Nanobody substitutions against a RepA-like cysteine endopeptidase

The target is a RepA-like cysteine endopeptidase from rosids, possibly a single domain of it: MGTNNRVFGFWAFSSIAAVEGLTKISGNNLVSLSEQQLVDCTSGCKPGRITEAFDYIIKHNGISPDSEYPYQAKPGQCHNARPAIMIKRYEMVPSNNESALLDAVSRHPISVDIDAKMDSFRYYKEGVLDSRDCGTEVNHAVALVGYGVTDDGIKYWLAKNSWGENWDEKGYIRLRRMVDNWPEGTCGLAQYAYYPVV

The starting nanobody, numbered sequentially along its chain: QVQLQESGGGLVQAGGSLRLSCAASGSIAGIKTIGWYRQAPGKEREQVAGINILGITEYADSVKGRFTISRDNDTVYLQMNSLKPEDTAVYYCAAGPFFGFDDEEEFDYWGQGTQVTVSS

The two are predicted to dock like this:
Amino acid sequence: MGTNNRVFGFWAFSSIAAVEGLTKISGNNLVSLSEQQLVDCTSGCKPGRITEAFDYIIKHNGISPDSEYPYQAKPGQCHNARPAIMIKRYEMVPSNNESALLDAVSRHPISVDIDAKMDSFRYYKEGVLDSRDCGTEVNHAVALVGYGVTDDGIKYWLAKNSWGENWDEKGYIRLRRMVDNWPEGTCGLAQYAYYPVV
Amino acid sequence: QVQLQESGGGLVQAGGSLRLSCAASGSIAGIKTIGWYRQAPGKEREQVAGINILGITEYADSVKGRFTISRDNDTVYLQMNSLKPEDTAVYYCAAGPFFGFDDEEEFDYWGQGTQVTVSS
Repeated sequence: MGTNNRVFGFWAFSSIAAVEGLTKISGNNLVSLSEQQLVDCTSGCKPGRITEAFDYIIKHNGISPDSEYPYQAKPGQCHNARPAIMIKRYEMVPSNNESALLDAVSRHPISVDIDAKMDSFRYYKEGVLDSRDCGTEVNHAVALVGYGVTDDGIKYWLAKNSWGENWDEKGYIRLRRMVDNWPEGTCGLAQYAYYPVV
Repeated sequence: QVQLQESGGGLVQAGGSLRLSCAASGSIAGIKTIGWYRQAPGKEREQVAGINILGITEYADSVKGRFTISRDNDTVYLQMNSLKPEDTAVYYCAAGPFFGFDDEEEFDYWGQGTQVTVSS
């Protein structure tokens, strides 16, 4: 199995997943949007932030389709491309409040920062990753795209990761949800959570 | 108003397969998740599988690897392989406006149910 240990532009993938989800929810056709445009036109060679990605989309009156600005897995020159989708602003979910986060995720995908340093995350295969198996010093970004509960009652967040569809559960990871006395959330996922607004 | 119609239930020997269908009609634009639940006699209804409008699927641990949920337009399918007697239940299709898979109360619309019986 080929694990793509690193997809260049993880903040871009997280941000794009949230915008794509918002367009699908709004009844529009699902259009793949360009992570490469965000990589080229914001942080370039350095890891960026979800907020910088949303700021770019707002300030440049949109984001282009992937078909017109394809992913290249490395930084390139920022260039013009026809925008397909606009957003007006973004909102932050109240920090360290998984109840507020649940309300938000129930309605639309949410971009979150997480701590992906620990081996338990990097080599995740299956199951629900427990809060005790990762830290809270965020260094990666994923999109929360759902939630659920296992047969034996373990609540989880369903997160879309940018390490490719061959990564474990087809590019998804289940992170334990609503852990008592753990306000930061599993892997710090409740600390910095954002969503776009149209 | 959304209507859900299940079909494909029946009697099958252990180790066999069935394919359930859930046809959704009506005002389906607000539906984000369609799922399958099942209820065996004397037991509480339990989640089996779900699929959302982004194509993301979830499965109960007891059926993972044996059941596959999929969607083709307005019809959701549940392919059930390697069936066991404990899979015997009435299977219900459910649809709701949220991305969650953990609470029946999140599902506003339910089908009539289809009986699946797996004999030893």

All structures and binding effects here are predictions, not measurements, and may be mistaken.

The binder's L54, in CDR2, rests against G21 and K24 of a target helix. What does L54F do?

Result: The modelled interface deteriorates, and the starting design remains the current lead. The candidate cannot be placed reliably on the target, so its contacts are unknown. An aromatic ring may be too bulky here.

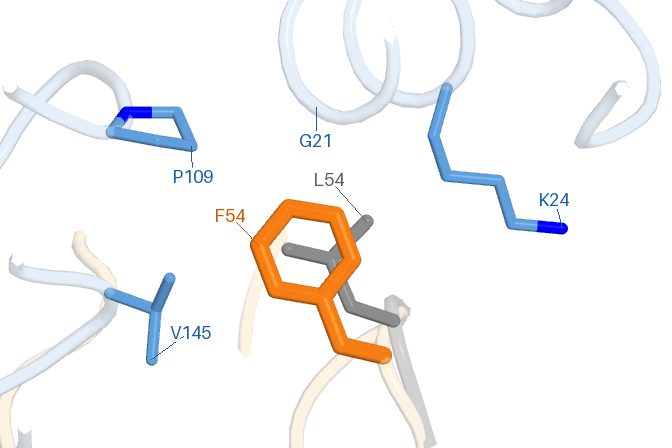
L54F beside target G21, K24, P109 and V145, with the old side chain gray, the new one orange and target residues blue. Only one of the repeated predictions is pictured each time, with dashes for its possible hydrogen bonds; the description keeps to bonds found in a majority of the models.

Also in CDR2, I56 lies against the target's strand residues V145 and Y172. How does I56L fare?

Result: It comes out behind in the prediction. Leucine keeps those partners and reaches target L158, while the binder's E58 leaves L158 and forms a salt bridge with target R174. The contacts do not explain the loss, though moving the side chain's branch away from the backbone may worsen the fit.

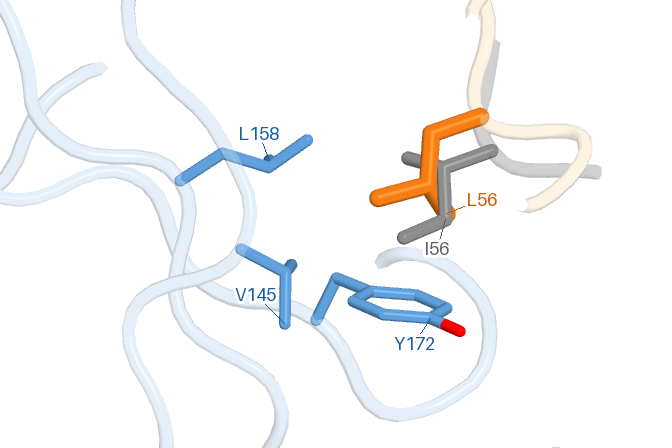
I56L with target V145, L158 and Y172.

The binder's E58, in CDR2, hydrogen bonds to target Y156 and leans on Y156 and L158. What follows from E58V?

Result: Computed binding goes up, and this candidate becomes the current lead. Valine only grazes Y156, and the binder's L54 now meets target V145. Holding a carboxylate against a largely nonpolar surface may have cost more than its hydrogen bond returned.

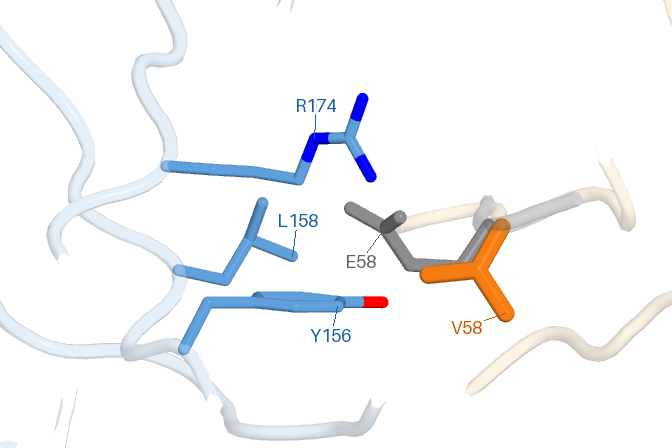
E58V with target Y156, L158 and R174.

In the current lead, I53 of CDR2 sits against the target's helical K24 and I25. What happens with I53D?

Result: The calculation disfavors it. Residue 53 makes a backbone hydrogen bond to K24, but no salt bridge, and gives up its nonpolar contacts. The binder's K32 also loses target I25, and F99 loses target P109. The hydrocarbon stem of K24 probably matters more here than its charge.

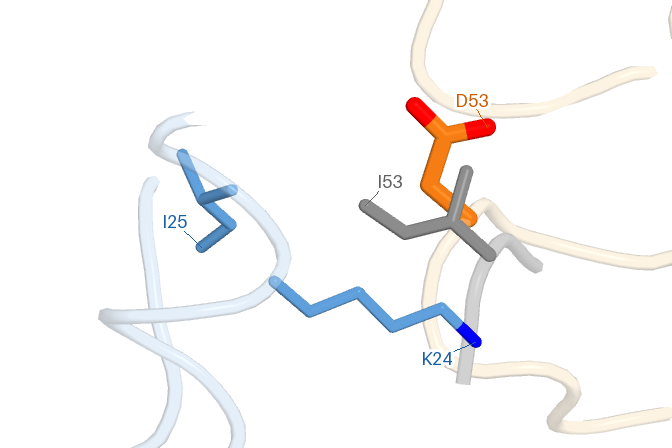
I53D with target K24 and I25.

How does I53Y, a larger side chain in place of the same isoleucine against target K24 and I25, compare?

Result: Computed binding goes down sharply. Tyrosine still touches both residues, while target P109 trades the binder's F99 for L54. The ring may shift the neighboring loops, though these small contact changes do not clearly account for so large a drop.

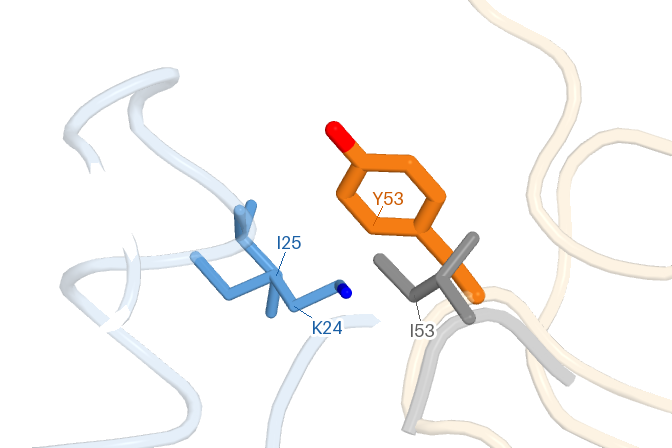
I53Y with target K24 and I25.

In CDR3, G100 just brushes the target's strand residue Y147, while E106 lies against it and hydrogen bonds to it. What is the joint effect of G100N and E106A?

Result: The modelled interface deteriorates badly. N100 gains contact with Y147, but A106 has no lasting contact with the target. Losing the glutamate's hydrogen bond could be responsible, as could losing glycine's backbone freedom, and this candidate cannot separate the two.

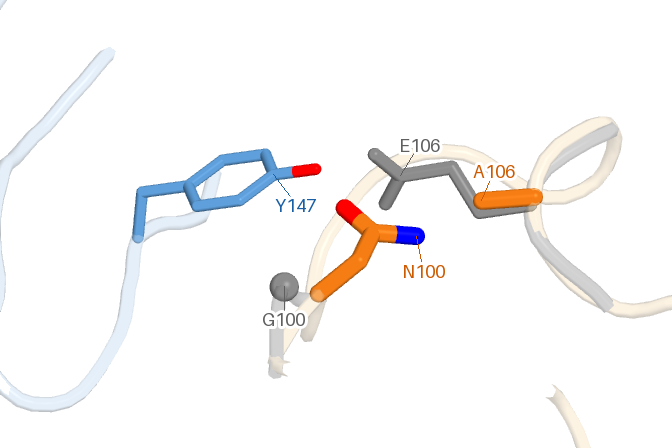
G100N and E106A with target Y147.

The binder's I53 still covers target K24 and I25. What does the neutral, polar substitution I53N give?

Result: It comes out far behind in the prediction. Asparagine hardly reaches K24, the binder's K32 loses target I25, and L54 loses target V145. Taken with aspartate and tyrosine, this suggests that the site suits a compact aliphatic side chain.

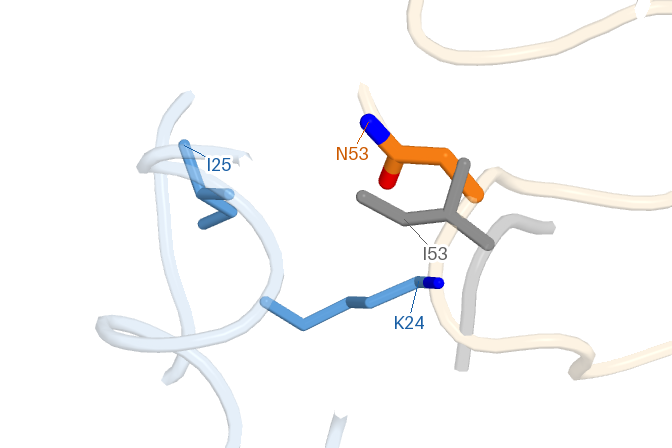
I53N with target K24 and I25.

F101 in CDR3 forms a backbone-to-backbone hydrogen bond with target Y147. How is F101I judged?

Result: It is disfavored by the calculation. The backbone bond survives and the binder's F99 adds another to Y147. In the framework, however, D61 loses its contacts with target D151, and E46 comes close to that like charge. The binder may settle differently without the ring, but the local contacts offer no clear cause.

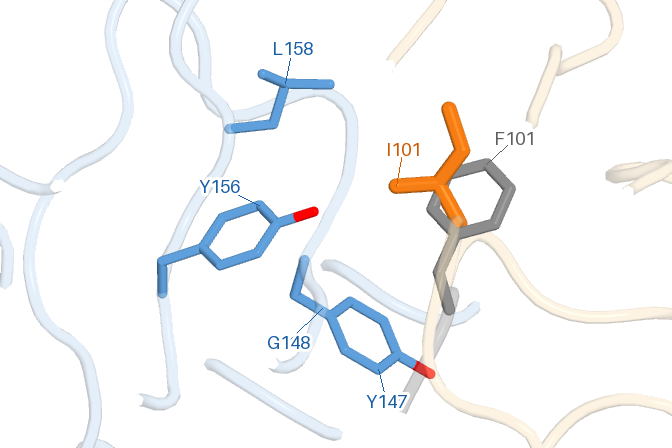
F101I with target Y147, G148, Y156 and L158.

F99 in CDR3 nestles among the target's I25, R107, H108 and P109, and its backbone hydrogen bonds to that of target S106. What comes of F99D?

Result: Computed binding falls steeply, and no dependable bound arrangement emerges. A short, charged side chain probably cannot replace the broad nonpolar surface of the ring, even with R107 nearby.

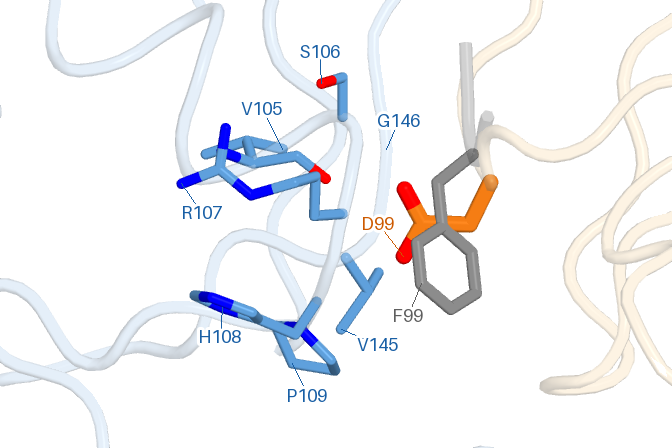
F99D, laid onto the earlier design's pose, with target V105, S106, R107, H108, P109, V145 and G146.

What about F99E, which puts a longer acid where the ring meets target I25, R107, H108 and P109?

Result: This too is strongly disfavored by the calculation, and its position on the target is uncertain. The extra methylene is apparently no remedy, which points to the charge or the missing ring more than to reach.

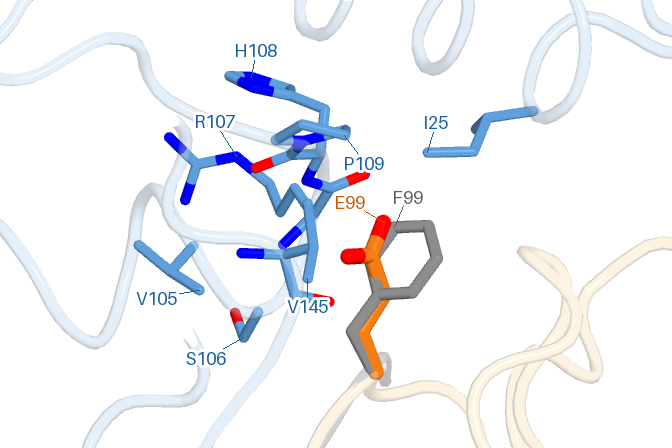
F99E with target I25, V105, S106, R107, H108, P109 and V145.

In the current lead, the binder's I56 contacts target V145, L158 and Y172. What does I56V do?

Result: The modelled interface improves greatly, and the candidate becomes the current lead, carrying E58V with it. Valine retains the same partners, and the binder's F101 now reaches L158. Unlike leucine, valine keeps isoleucine's branch next to the backbone, and being smaller it may let the binder sit closer to the strands.

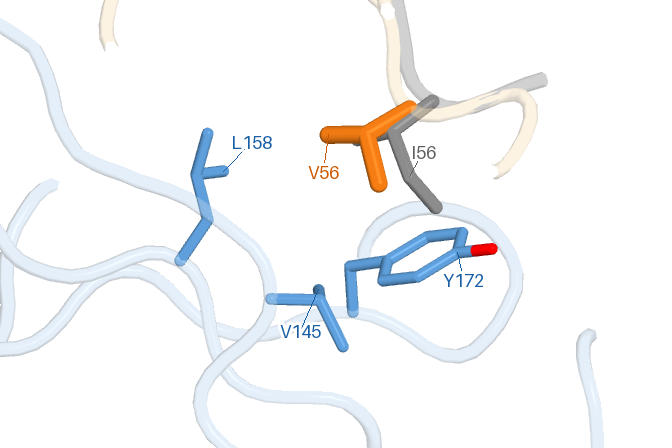
I56V with target V145, L158 and Y172.

The binder's F99 now touches target I25 and S106 through P109, with a backbone bond to S106. F101 touches target L158 and has its backbone bond to Y147. How do F99Q and F101W fare together?

Result: The pair comes out behind in the prediction. Both backbone bonds persist, and W101 still touches L158. Q99 adds a hydrogen bond to the backbone of target V105 but loses I25, R107 and P109. That lost coverage is a plausible cause, although the tryptophan could also contribute.

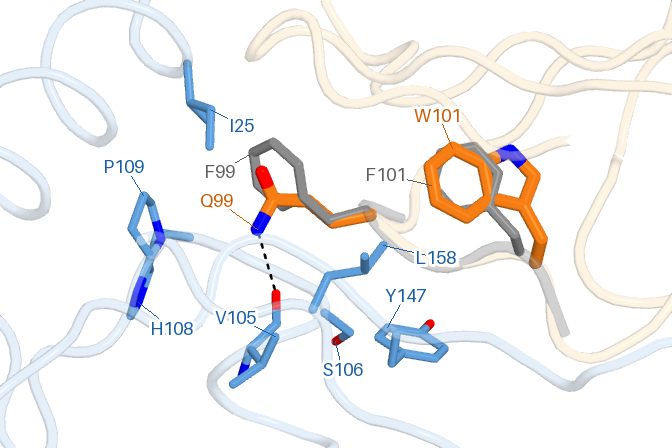
F99Q and F101W with target I25, V105, S106, H108, P109, Y147 and L158.

With valines at binder positions 56 and 58, L54 lies against target K24 and V145. What does L54F do in this setting?

Result: Computed binding goes down by a wide margin. The ring touches target G21, K24, I25 and P109, but not V145. As in the earlier attempt, it may be too bulky, and touching more residues need not mean fitting better.

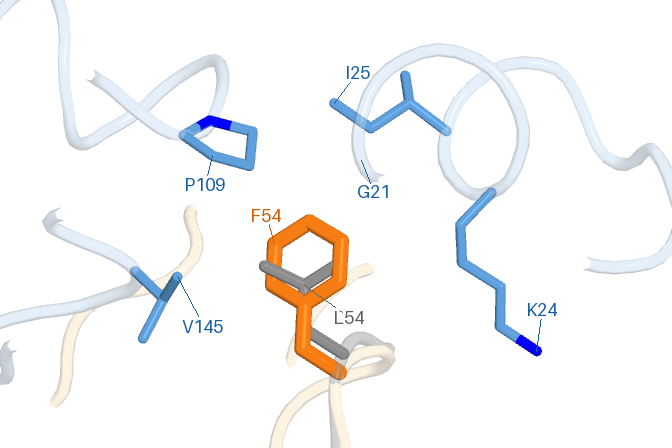
L54F with target G21, K24, I25, P109 and V145.

In the same lead, the binder's F99 spans target I25 and S106 through P109. How does F99D fare here?

Result: The calculation again disfavors it heavily and cannot settle on a complex. The substitution made in CDR2 does not appear to make an acid acceptable at this site.

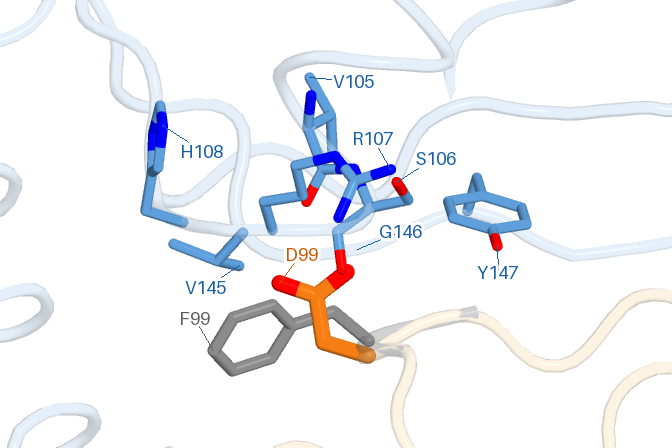
F99D with target V105, S106, R107, H108, V145, G146 and Y147.

N52 in CDR2 hydrogen bonds to the backbone of target V145, while D103 in CDR3 has no persistent target contact. What happens with N52T and D103S together?

Result: Computed binding goes up, and both substitutions enter the current lead. Neither new residue holds a steady contact. The binder's F99 gains a backbone bond to target Y147, L54 shifts from target V145 toward G21, and F101 leaves target L158. The benefit may be indirect, through loop shape or reduced negative charge, and cannot be assigned to either substitution alone.

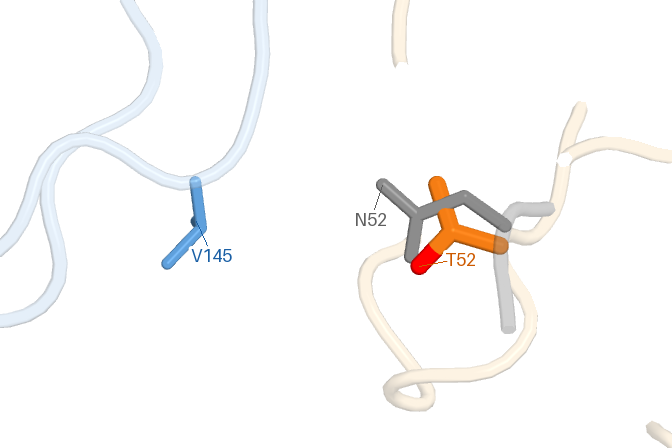
N52T with target V145.

D102 in CDR3 lies along target Y147 and G148 and forms a salt bridge with R177 in a target loop. What is the effect of D102F?

Result: The modelled interface deteriorates. Phenylalanine only skims target V149 and Y156, and the binder's D61 loses its backbone hydrogen bond to target D151. The ring seems to surrender the salt bridge without finding a snug nonpolar site in return.

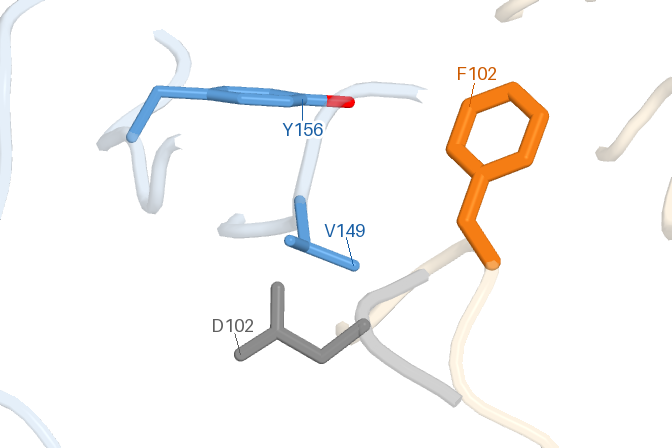
D102F, with the old binder laid onto the new pose, near target V149 and Y156.

The best design overall carries N52T, I56V, E58V and D103S. It comes out far ahead of the start in the prediction, with a confidently modelled interface: QVQLQESGGGLVQAGGSLRLSCAASGSIAGIKTIGWYRQAPGKEREQVAGITILGVTVYADSVKGRFTISRDNDTVYLQMNSLKPEDTAVYYCAAGPFFGFDSEEEFDYWGQGTQVTVSS

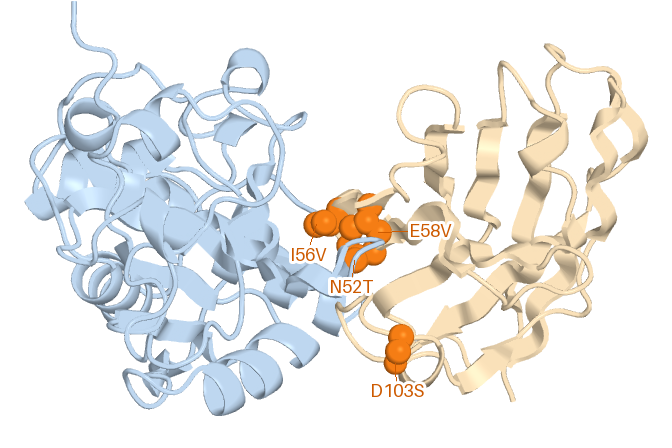
The whole final complex, with the target pale blue, the binder pale orange and side chains that differ from the start as orange spheres.

Against this target, the predictions favor compact aliphatic residues in CDR2: isoleucine at 53 against target K24 and I25, leucine at 54 near G21 and K24, and valine at 56 on V145 and Y172. At binder position 58 they prefer valine to glutamate, despite the lost hydrogen bond. Threonine at 52 and serine at 103 are supported only as a pair.

In CDR3, they favor phenylalanine at 99 among target I25, S106, R107 and H108, phenylalanine at 101 with its backbone bonded to target Y147, and aspartate at 102 paired with target R177. G100 and E106, beside target Y147, are best kept, though they were changed only together. The calculation argues against aromatic rings at binder positions 53, 54 and 102, small polar residues at 53, leucine at 56, isoleucine at 101 and acids at 99.